Target, a DUF5060 domain-containing protein from Eubacteriales: MIQNKMFELVFQGEKPDGSETLADIKAVFTNGNSSQSVKGFYDGNGTYKVRFLPREAGVYSWKVTGAVEAEGQEKSMSSIPGT

Starting binder, a nanobody: QVKLQQSGGGLVQPGGSLRLSCAASESIVSDSTVGWYRQAPGNQRELVATIDTDGTTNYADSVKGRFTISRDNAKNTVYLQMNNLEPGDTAVYYCNLQWRPSYNILLIYWGQGTQVTVSS

Predicted starting complex, target first:
């Protein structure tokens, strides 16, 4: 991802428990000690999306819950060394 | 659309072994972060193992030394070798593939799930 540019998580494929197209999707992005929660949405055709605007550079940990569950890490371009 | 097809689960006795497979419908496994998750009844889905694009692996503490994640890029397939299985390993196992076609998009695919049952 790139600082101050929109980043998109896209979930595709069959969910094991069938279609839960009405279920909410929530993502939490964490960079250091700050956390930001964003709501995801269903975009049709089995596709779920989460959009996030990173305001800082560095490593973000993210976790998605609700209709789909996943976690991972994403580096925002322009790392700021710790002081 | 990318499809993930899982196979290889089943019923096994404690101390036994199983190998789970996850085949992708497109040639993207080598360019993706791939993971295995599991979910037991009444529990949240938990991460079991990951393998990154550079081949770096990570494991949950509960499976370290018993489970091995691997991939075959030519077959576009990811494996989870499970050794010395315990009743606590009983769950539905899901493969997960995270592919980055650009800096601004991460595409995330799930397999259909494979039941693993370890019973005495």
């Amino acid at each position: 991802m790139i600082q101050n540019k929109m980043f998109e998580l896209v979930f595709q494929g069959e969910k094991p428990d069938g279609s839960e197209t009405l279920a909410d999707i929530k993502a939490v992005f964490t960079n250091g000690n700050s956390s930001q929660s964003v709501k995801g949405f269903y975009d049709g055709n089995g596709t779920y999306k989460v959009r996030f605007l990173p305001r800082e550079a560095g490593v973000y940990s993210w976790k998605v819950t609700g209709a789909v569950e996943a976690e991972g890490q994403e580096k925002s371009m322009s790392s700021i060394p710790g002081t | 659309q990318v499809k993930l097809q899982q196979s290889g689960g089943g019923l096994v006795q404690p101390g036994g072994s199983l190998r789970l497979s996850c085949a992708a419908s497109e040639s993207i496994v080598s360019d993706s972060t791939v993971g295995w998750y599991r979910q037991a009844p009444g529990n949240q889905r938990e991460l079991v193992a990951t393998i990154d694009t550079d081949g770096t692996t990570n494991y949950a503490d509960s499976v370290k030394g018993r489970f091995t994640i691997s991939r075959d890029n030519a077959k576009n397939t990811v494996y989870l070798q499970m050794n010395n299985l315990e009743p606590g390993d009983t769950a539905v196992y899901y493969c997960n593939l995270q592919w980055r076609p650009s800096y601004n998009i991460l595409l995330i695919y799930w397999g259909q799930g494979t039941q693993v049952t370890v019973s005495s």

The nanobody binds mainly through CDR3, whose backbone pairs with the target strand from F7 to Q12. Its side chains reach target W62 and the neighbouring strand carrying E71 and E74. Numbering is sequential along each chain, with no antibody scheme. Every structure and outcome here is computed, and none has been checked by experiment. Each design mutates the best one so far, the parent.

## Design 1

Problem: Binder Q98 touches target W62 and E71, R100 forms a salt bridge with target E74, N104 pairs with target E8, and I105 grazes the strand. Is Q98Y, R100Y, N104F, I105E a predicted improvement or a regression?

Solution: A large regression. No reliable pose emerges. Tyrosine cannot replace the salt bridge, but any of the mutations could be responsible.

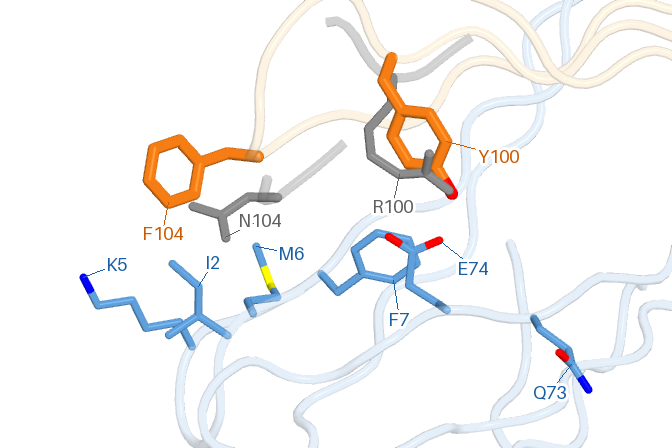
N104F and R100Y laid onto the parent's pose near target F7 and E74, with old side chains gray, new ones orange and target residues blue. Only one of the repeated predictions is pictured each time, with dashes for its possible hydrogen bonds; the text follows the consensus of the predictions, so the two can differ.

## Design 2

Problem: Binder Q98 rests against target W62 and hydrogen-bonds to the target's E71 backbone. Does Q98R leave predicted binding intact?

Solution: Yes, and it improves it, so this becomes the parent. Arginine keeps the hydrogen bond but leaves target W62, as does binder L106, and binder W110 leaves target A70. These contacts do not explain the gain, though a positive charge may suit this acidic neighbourhood.

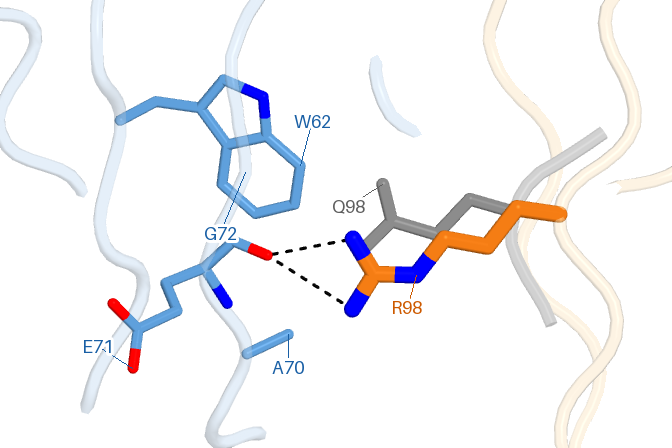
Q98R beside target W62 and E71.

## Design 3

Problem: Binder R100 bridges to target E74, N104 and I108 pair with the strand, I108 also meets target F11 and W62, and Y109 touches target Q12. Do R100S, N104D, I108Y and Y109N compromise predicted binding?

Solution: Yes, severely. The binder has no dependable placement. Losing the positive charge and crowding the aromatic patch are both plausible causes.

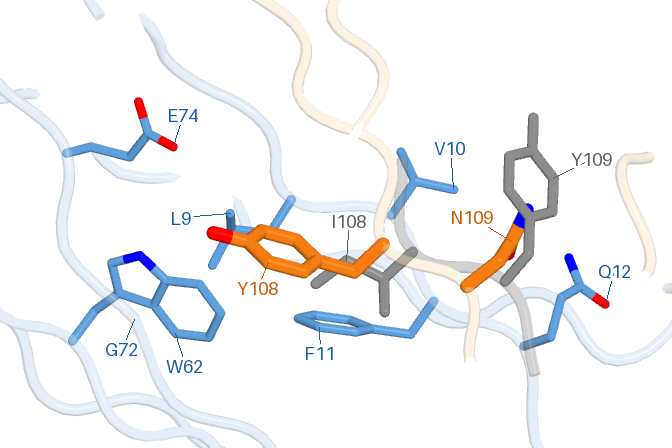
I108Y and Y109N near target F11, Q12 and W62.

## Design 4

Problem: Binder R98 bonds to target E71, Y103 touches target M1, I2 and M77, I105 skims the strand, and L106 lies against target F7 and L9. Does R98Q, Y103E, I105P, L106R advance or set back predicted binding?

Solution: It is a major setback. R106 gains a salt bridge to target E74, but the pose shifts, and binder N104 and W110 lose their backbone pairing with target E8 and Q12. Proline, which lacks a backbone NH, may distort the loop, and the helpful mutation at 98 is undone.

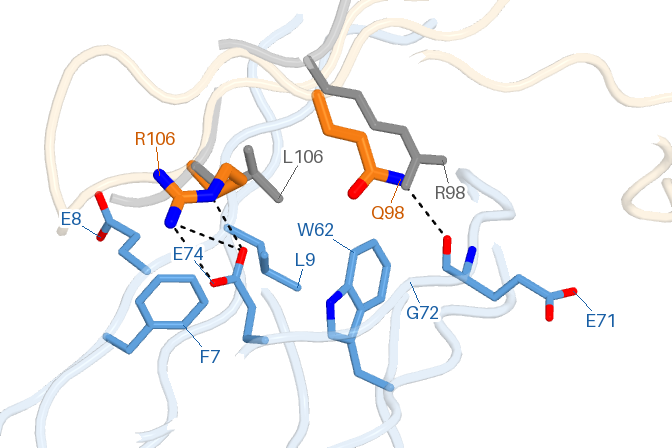
L106R and R98Q near target F7, E71 and E74.

## Design 5

Problem: Binder R98 holds the target's E71 backbone, Y103 and L106 cover target I2, F7 and L9, and L107 brushes target V10. Is predicted binding preserved with R98F, Y103E, L106I and L107T?

Solution: No, it is impaired. I106 keeps leucine's contacts and T107 settles against target V10, but E103 leaves target I2 and M77. F98 trades its hydrogen bond for contact with target W62, perhaps a poor exchange.

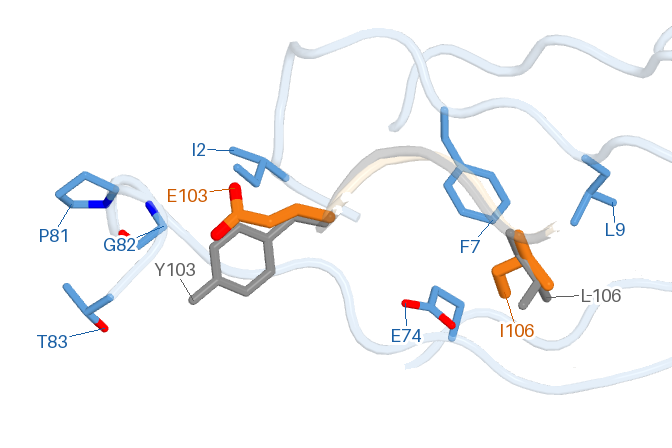
L106I and Y103E near target I2, F7 and L9.

## Design 6

Problem: Binder Y103, N104, L106 and Y109 line the target from M1 to Q12. Do Y103I, N104Y, L106Q and Y109D weaken predicted binding?

Solution: Yes, greatly, and no credible pose is found. Glutamine may fit poorly against target F7 and L9, but its effect cannot be separated from the rest.

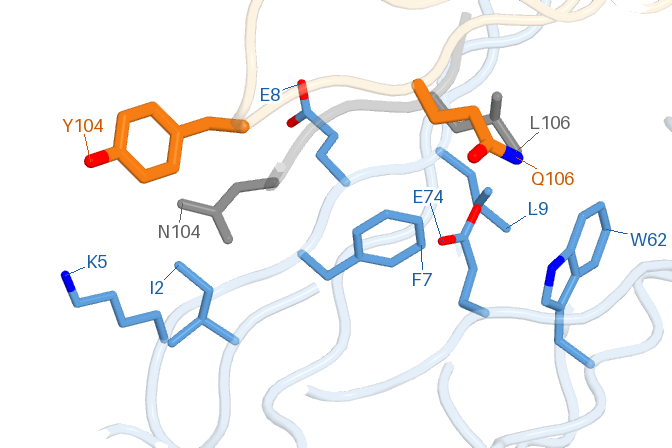
N104Y and L106Q laid onto the parent's pose near target F7, E8 and L9.

## Design 7

Problem: Binder V34 in CDR1 and T56 in CDR2 make no lasting contact, Y103 touches the target's N-terminus, and I105 grazes the strand. Is V34M, T56G, Y103E, I105P predicted to bind better or worse?

Solution: Far worse. E103 loses target I2 and M77. P105 nestles against target E8 and V10, but binder N104 loses its backbone pairing with E8. The same loss accompanied proline in design 4, which makes it a suspect.

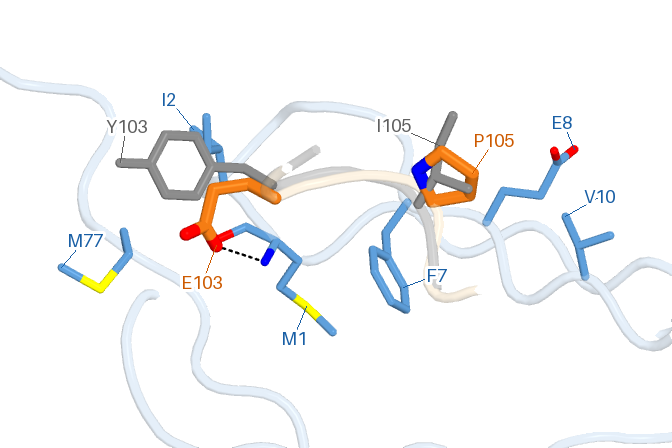
Y103E and I105P near target I2, E8 and V10.

## Design 8

Problem: Binder L106 sits against target F7 and L9 while its backbone pairs with target E8 and V10. Does predicted binding survive L106W?

Solution: No, it falls sharply, with no convincing pose. The rigid double ring is probably too large for this spot.

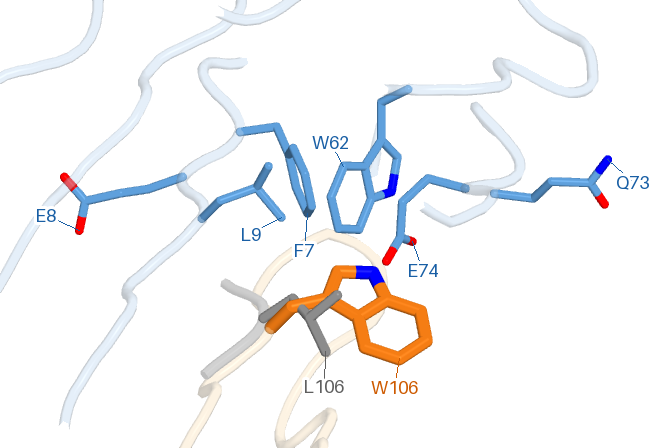
L106W laid onto the parent's pose near target F7, L9 and W62.

## Design 9

Problem: Take the same leucine, against target F7 and L9. Does L106K compromise predicted binding?

Solution: Yes, heavily. The binder adopts a different pose, with K106 pairing with target E71 instead. In this parent, lysine apparently cannot hold the original strand alignment.

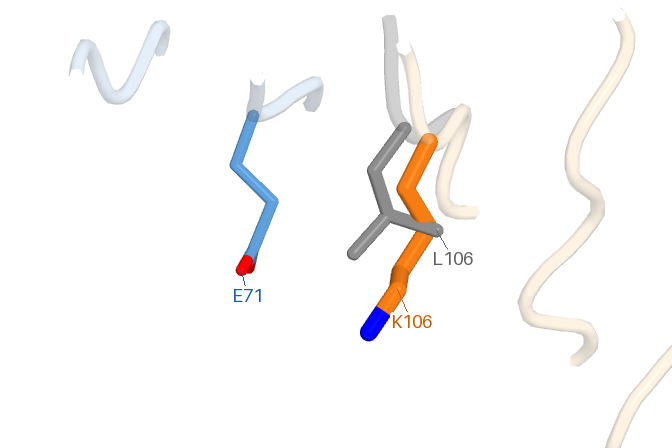
L106K beside target E71, with the parent laid onto the variant's pose.

## Design 10

Problem: Binder Y103 pairs with the target's M1 backbone and touches target I2 and M77. Is Y103E a predicted improvement or a regression?

Solution: Neither; it performs on par, and the parent stays. Glutamate keeps target M1 and I2, so the ring and its M77 contact seem dispensable. The earlier losses involving Y103E probably needed its companions.

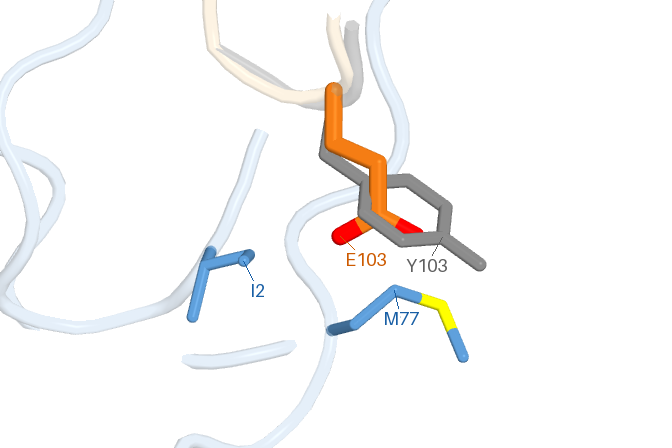
Y103E beside target I2 and M77.

## Design 11

Problem: Binder T56 has no persistent contact with the target. Does T56I leave predicted binding intact?

Solution: Yes, essentially untouched, and the parent stays. Isoleucine also sits away from the target, which likely explains the indifference.

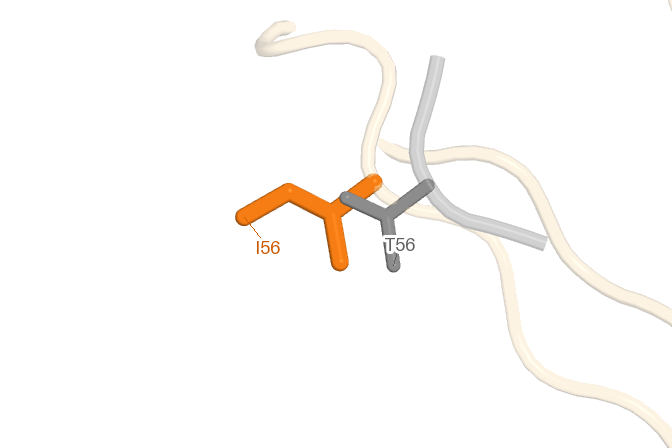
T56I, with no target residue near enough to draw.

## Design 12

Problem: Binder R98 bonds to target E71, L106 and I108 cover target F7, L9, F11 and W62, and Y109 meets target Q12. Do R98H, L106Y, I108Q and Y109L harm predicted binding?

Solution: Yes, it declines. Y106 reaches target W62 and L109 keeps target Q12, but H98 loses its hold. Q108 leaves target W62, and backbone pairing with target Q12 disappears. The losses at 98 and 108 may outweigh the added contact.

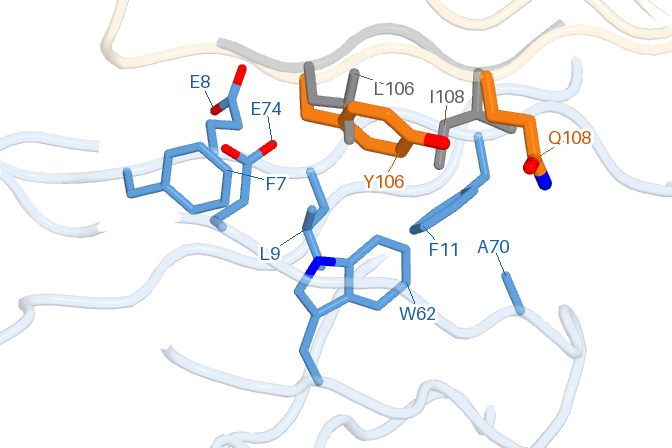
L106Y and I108Q near target F7, F11 and W62.

## Design 13

Problem: Return to binder Y103, against target M1, I2 and M77. Is Y103F a predicted step forward or back?

Solution: Neither, so the parent stays. Like glutamate, phenylalanine keeps target M1 and I2 and loses M77. The backbone seems to matter more here than the side chain.

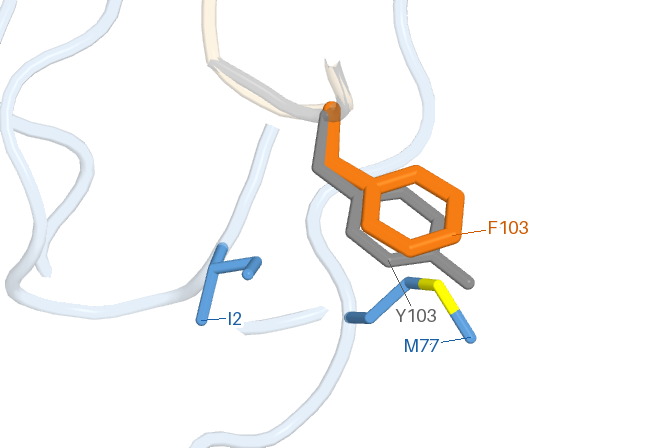
Y103F beside target I2 and M77.

## Design 14

Problem: Binder R100 forms a salt bridge with target E74. Does predicted binding hold up under R100I?

Solution: No, it drops steeply. The short, uncharged isoleucine only brushes target E74, and binder Y103 slips off target M77. Since that second contact appears dispensable, the missing salt bridge is the likely cause.

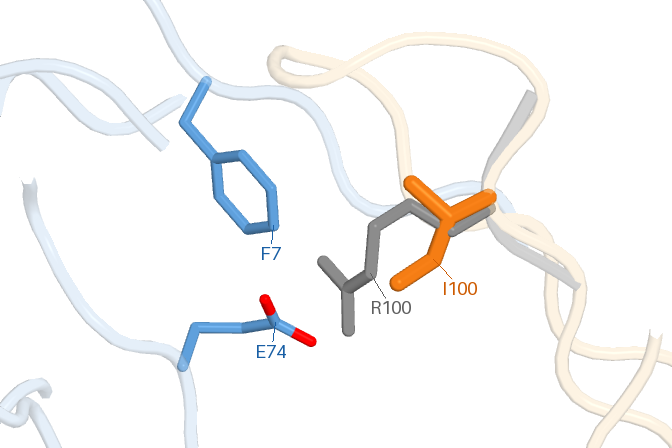
R100I near target F7 and E74.

## Design 15

Problem: Binder Y103 and N104 pair with target M1 and E8, I108 meets target F11 and W62, and Y109 touches target Q12. Do Y103A, N104P, I108D and Y109R compromise predicted binding?

Solution: Yes, drastically, leaving no trustworthy pose. Proline could disrupt backbone pairing, and aspartate would put a charge against aromatic rings, but neither is tested alone.

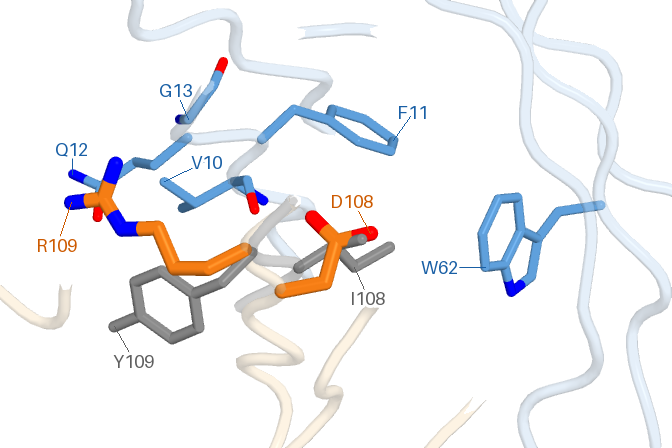
I108D and Y109R laid onto the parent's pose near target F11, Q12 and W62.

## Design 16

Problem: Binder R100 engages target E74, while N104, I105 and I108 run along the strand. Is R100F, N104Q, I105T, I108L a predicted gain or loss?

Solution: A large loss, with the binder's placement uncertain. Given design 14, removing R100 may be enough, so we learn little about the other mutations.

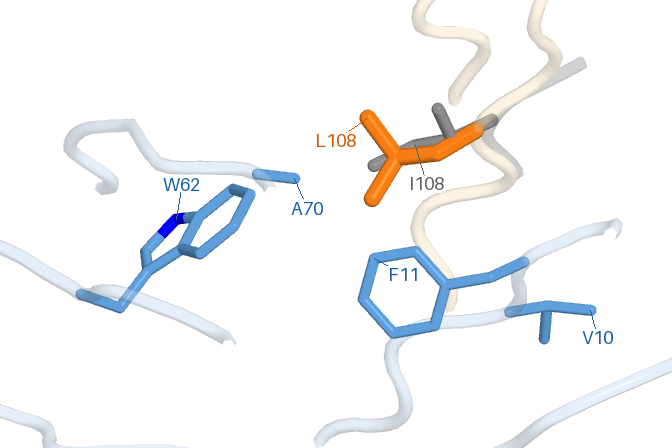
I108L near target V10, F11 and W62.

## Design 17

Problem: Binder T56 and S102 make no steady contact, Y103 touches the target's N-terminus, and L106 rests against target F7 and L9. Do T56I, S102Y, Y103E and L106K leave predicted binding intact?

Solution: Yes, and they improve it, so all four enter the parent. K106 keeps leucine's contacts, presumably through its hydrocarbon stem, and forms a salt bridge with target E74. E103 adds a hydrogen bond to the target's M1 backbone and binder N104 meets target K5, while backbone pairing with target Q12 is lost. I56 and Y102 stay clear of the target.

Alone, L106K was harmful, and T56I and Y103E were neutral. The gain therefore seems to depend on the combination, or on S102Y, which is never tested separately.

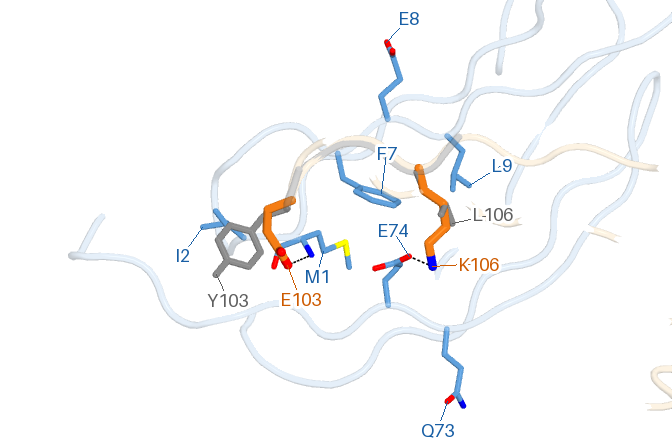
L106K and Y103E near target M1, F7, L9 and E74.

## Design 18

Problem: Binder L107 now lies against target V10. Does L107Y compromise predicted binding?

Solution: It doesn't; it strengthens it, and the mutation is kept. Tyrosine also lies against target V10, while binder N104 leaves target K5. The contacts offer no clear explanation, though a broad ring may cover the valine better.

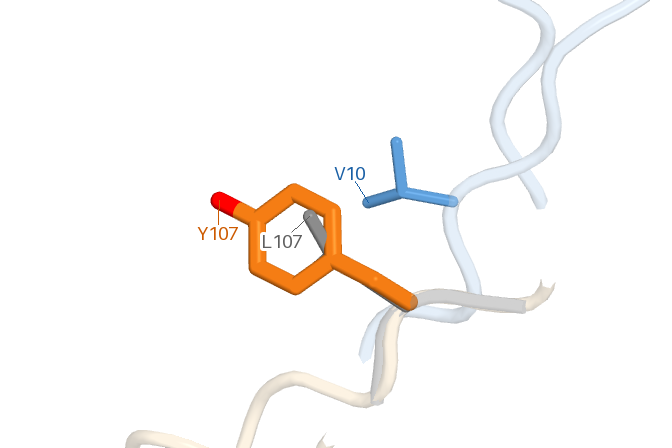
L107Y beside target V10.

## What the target wants

Design 18 is the best overall, carrying T56I, Q98R, S102Y, Y103E, L106K and L107Y. Its modelled interface is confident, and it is predicted to bind far better than the start.

Final binder: QVKLQQSGGGLVQPGGSLRLSCAASESIVSDSTVGWYRQAPGNQRELVATIDTDGITNYADSVKGRFTISRDNAKNTVYLQMNNLEPGDTAVYYCNLRWRPYENIKYIYWGQGTQVTVSS

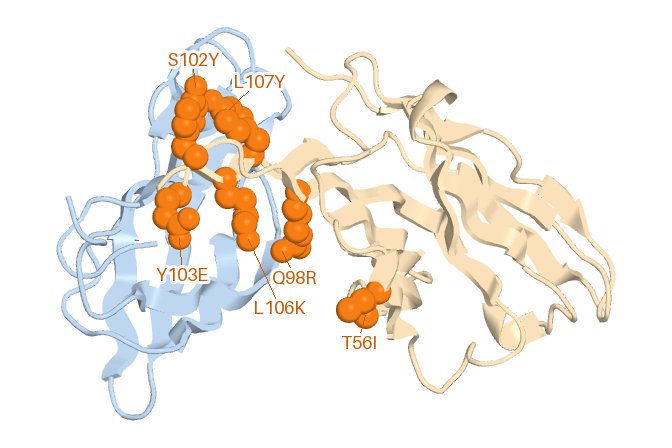
The final complex, with the target pale blue, the binder pale orange and the mutated side chains as orange spheres.

The predictions favor a CDR3 that extends the target's sheet, with the backbones of binder 104, 106 and 108 pairing with target E8 and V10. They favor arginine at binder 98 for the target's E71 backbone, and especially at 100 for target E74. Binder 106 needs a side chain that can lie along target F7 and L9: leucine serves, and lysine helps only with the accompanying mutations of design 17. Tyrosine at binder 107 suits target V10, and isoleucine at 108 remains the best-supported partner for target F11 and W62. Binder Y109 and W110 complete the interface at target Q12, E69 and A70, while 56 and 103 tolerate the substitutions tried singly.

The predictions argue against removing the charge at binder 100, or placing tryptophan or an unaccompanied lysine at 106. Less certainly, since these appear only in combinations, they discourage proline at 104 or 105 and polar side chains at 108.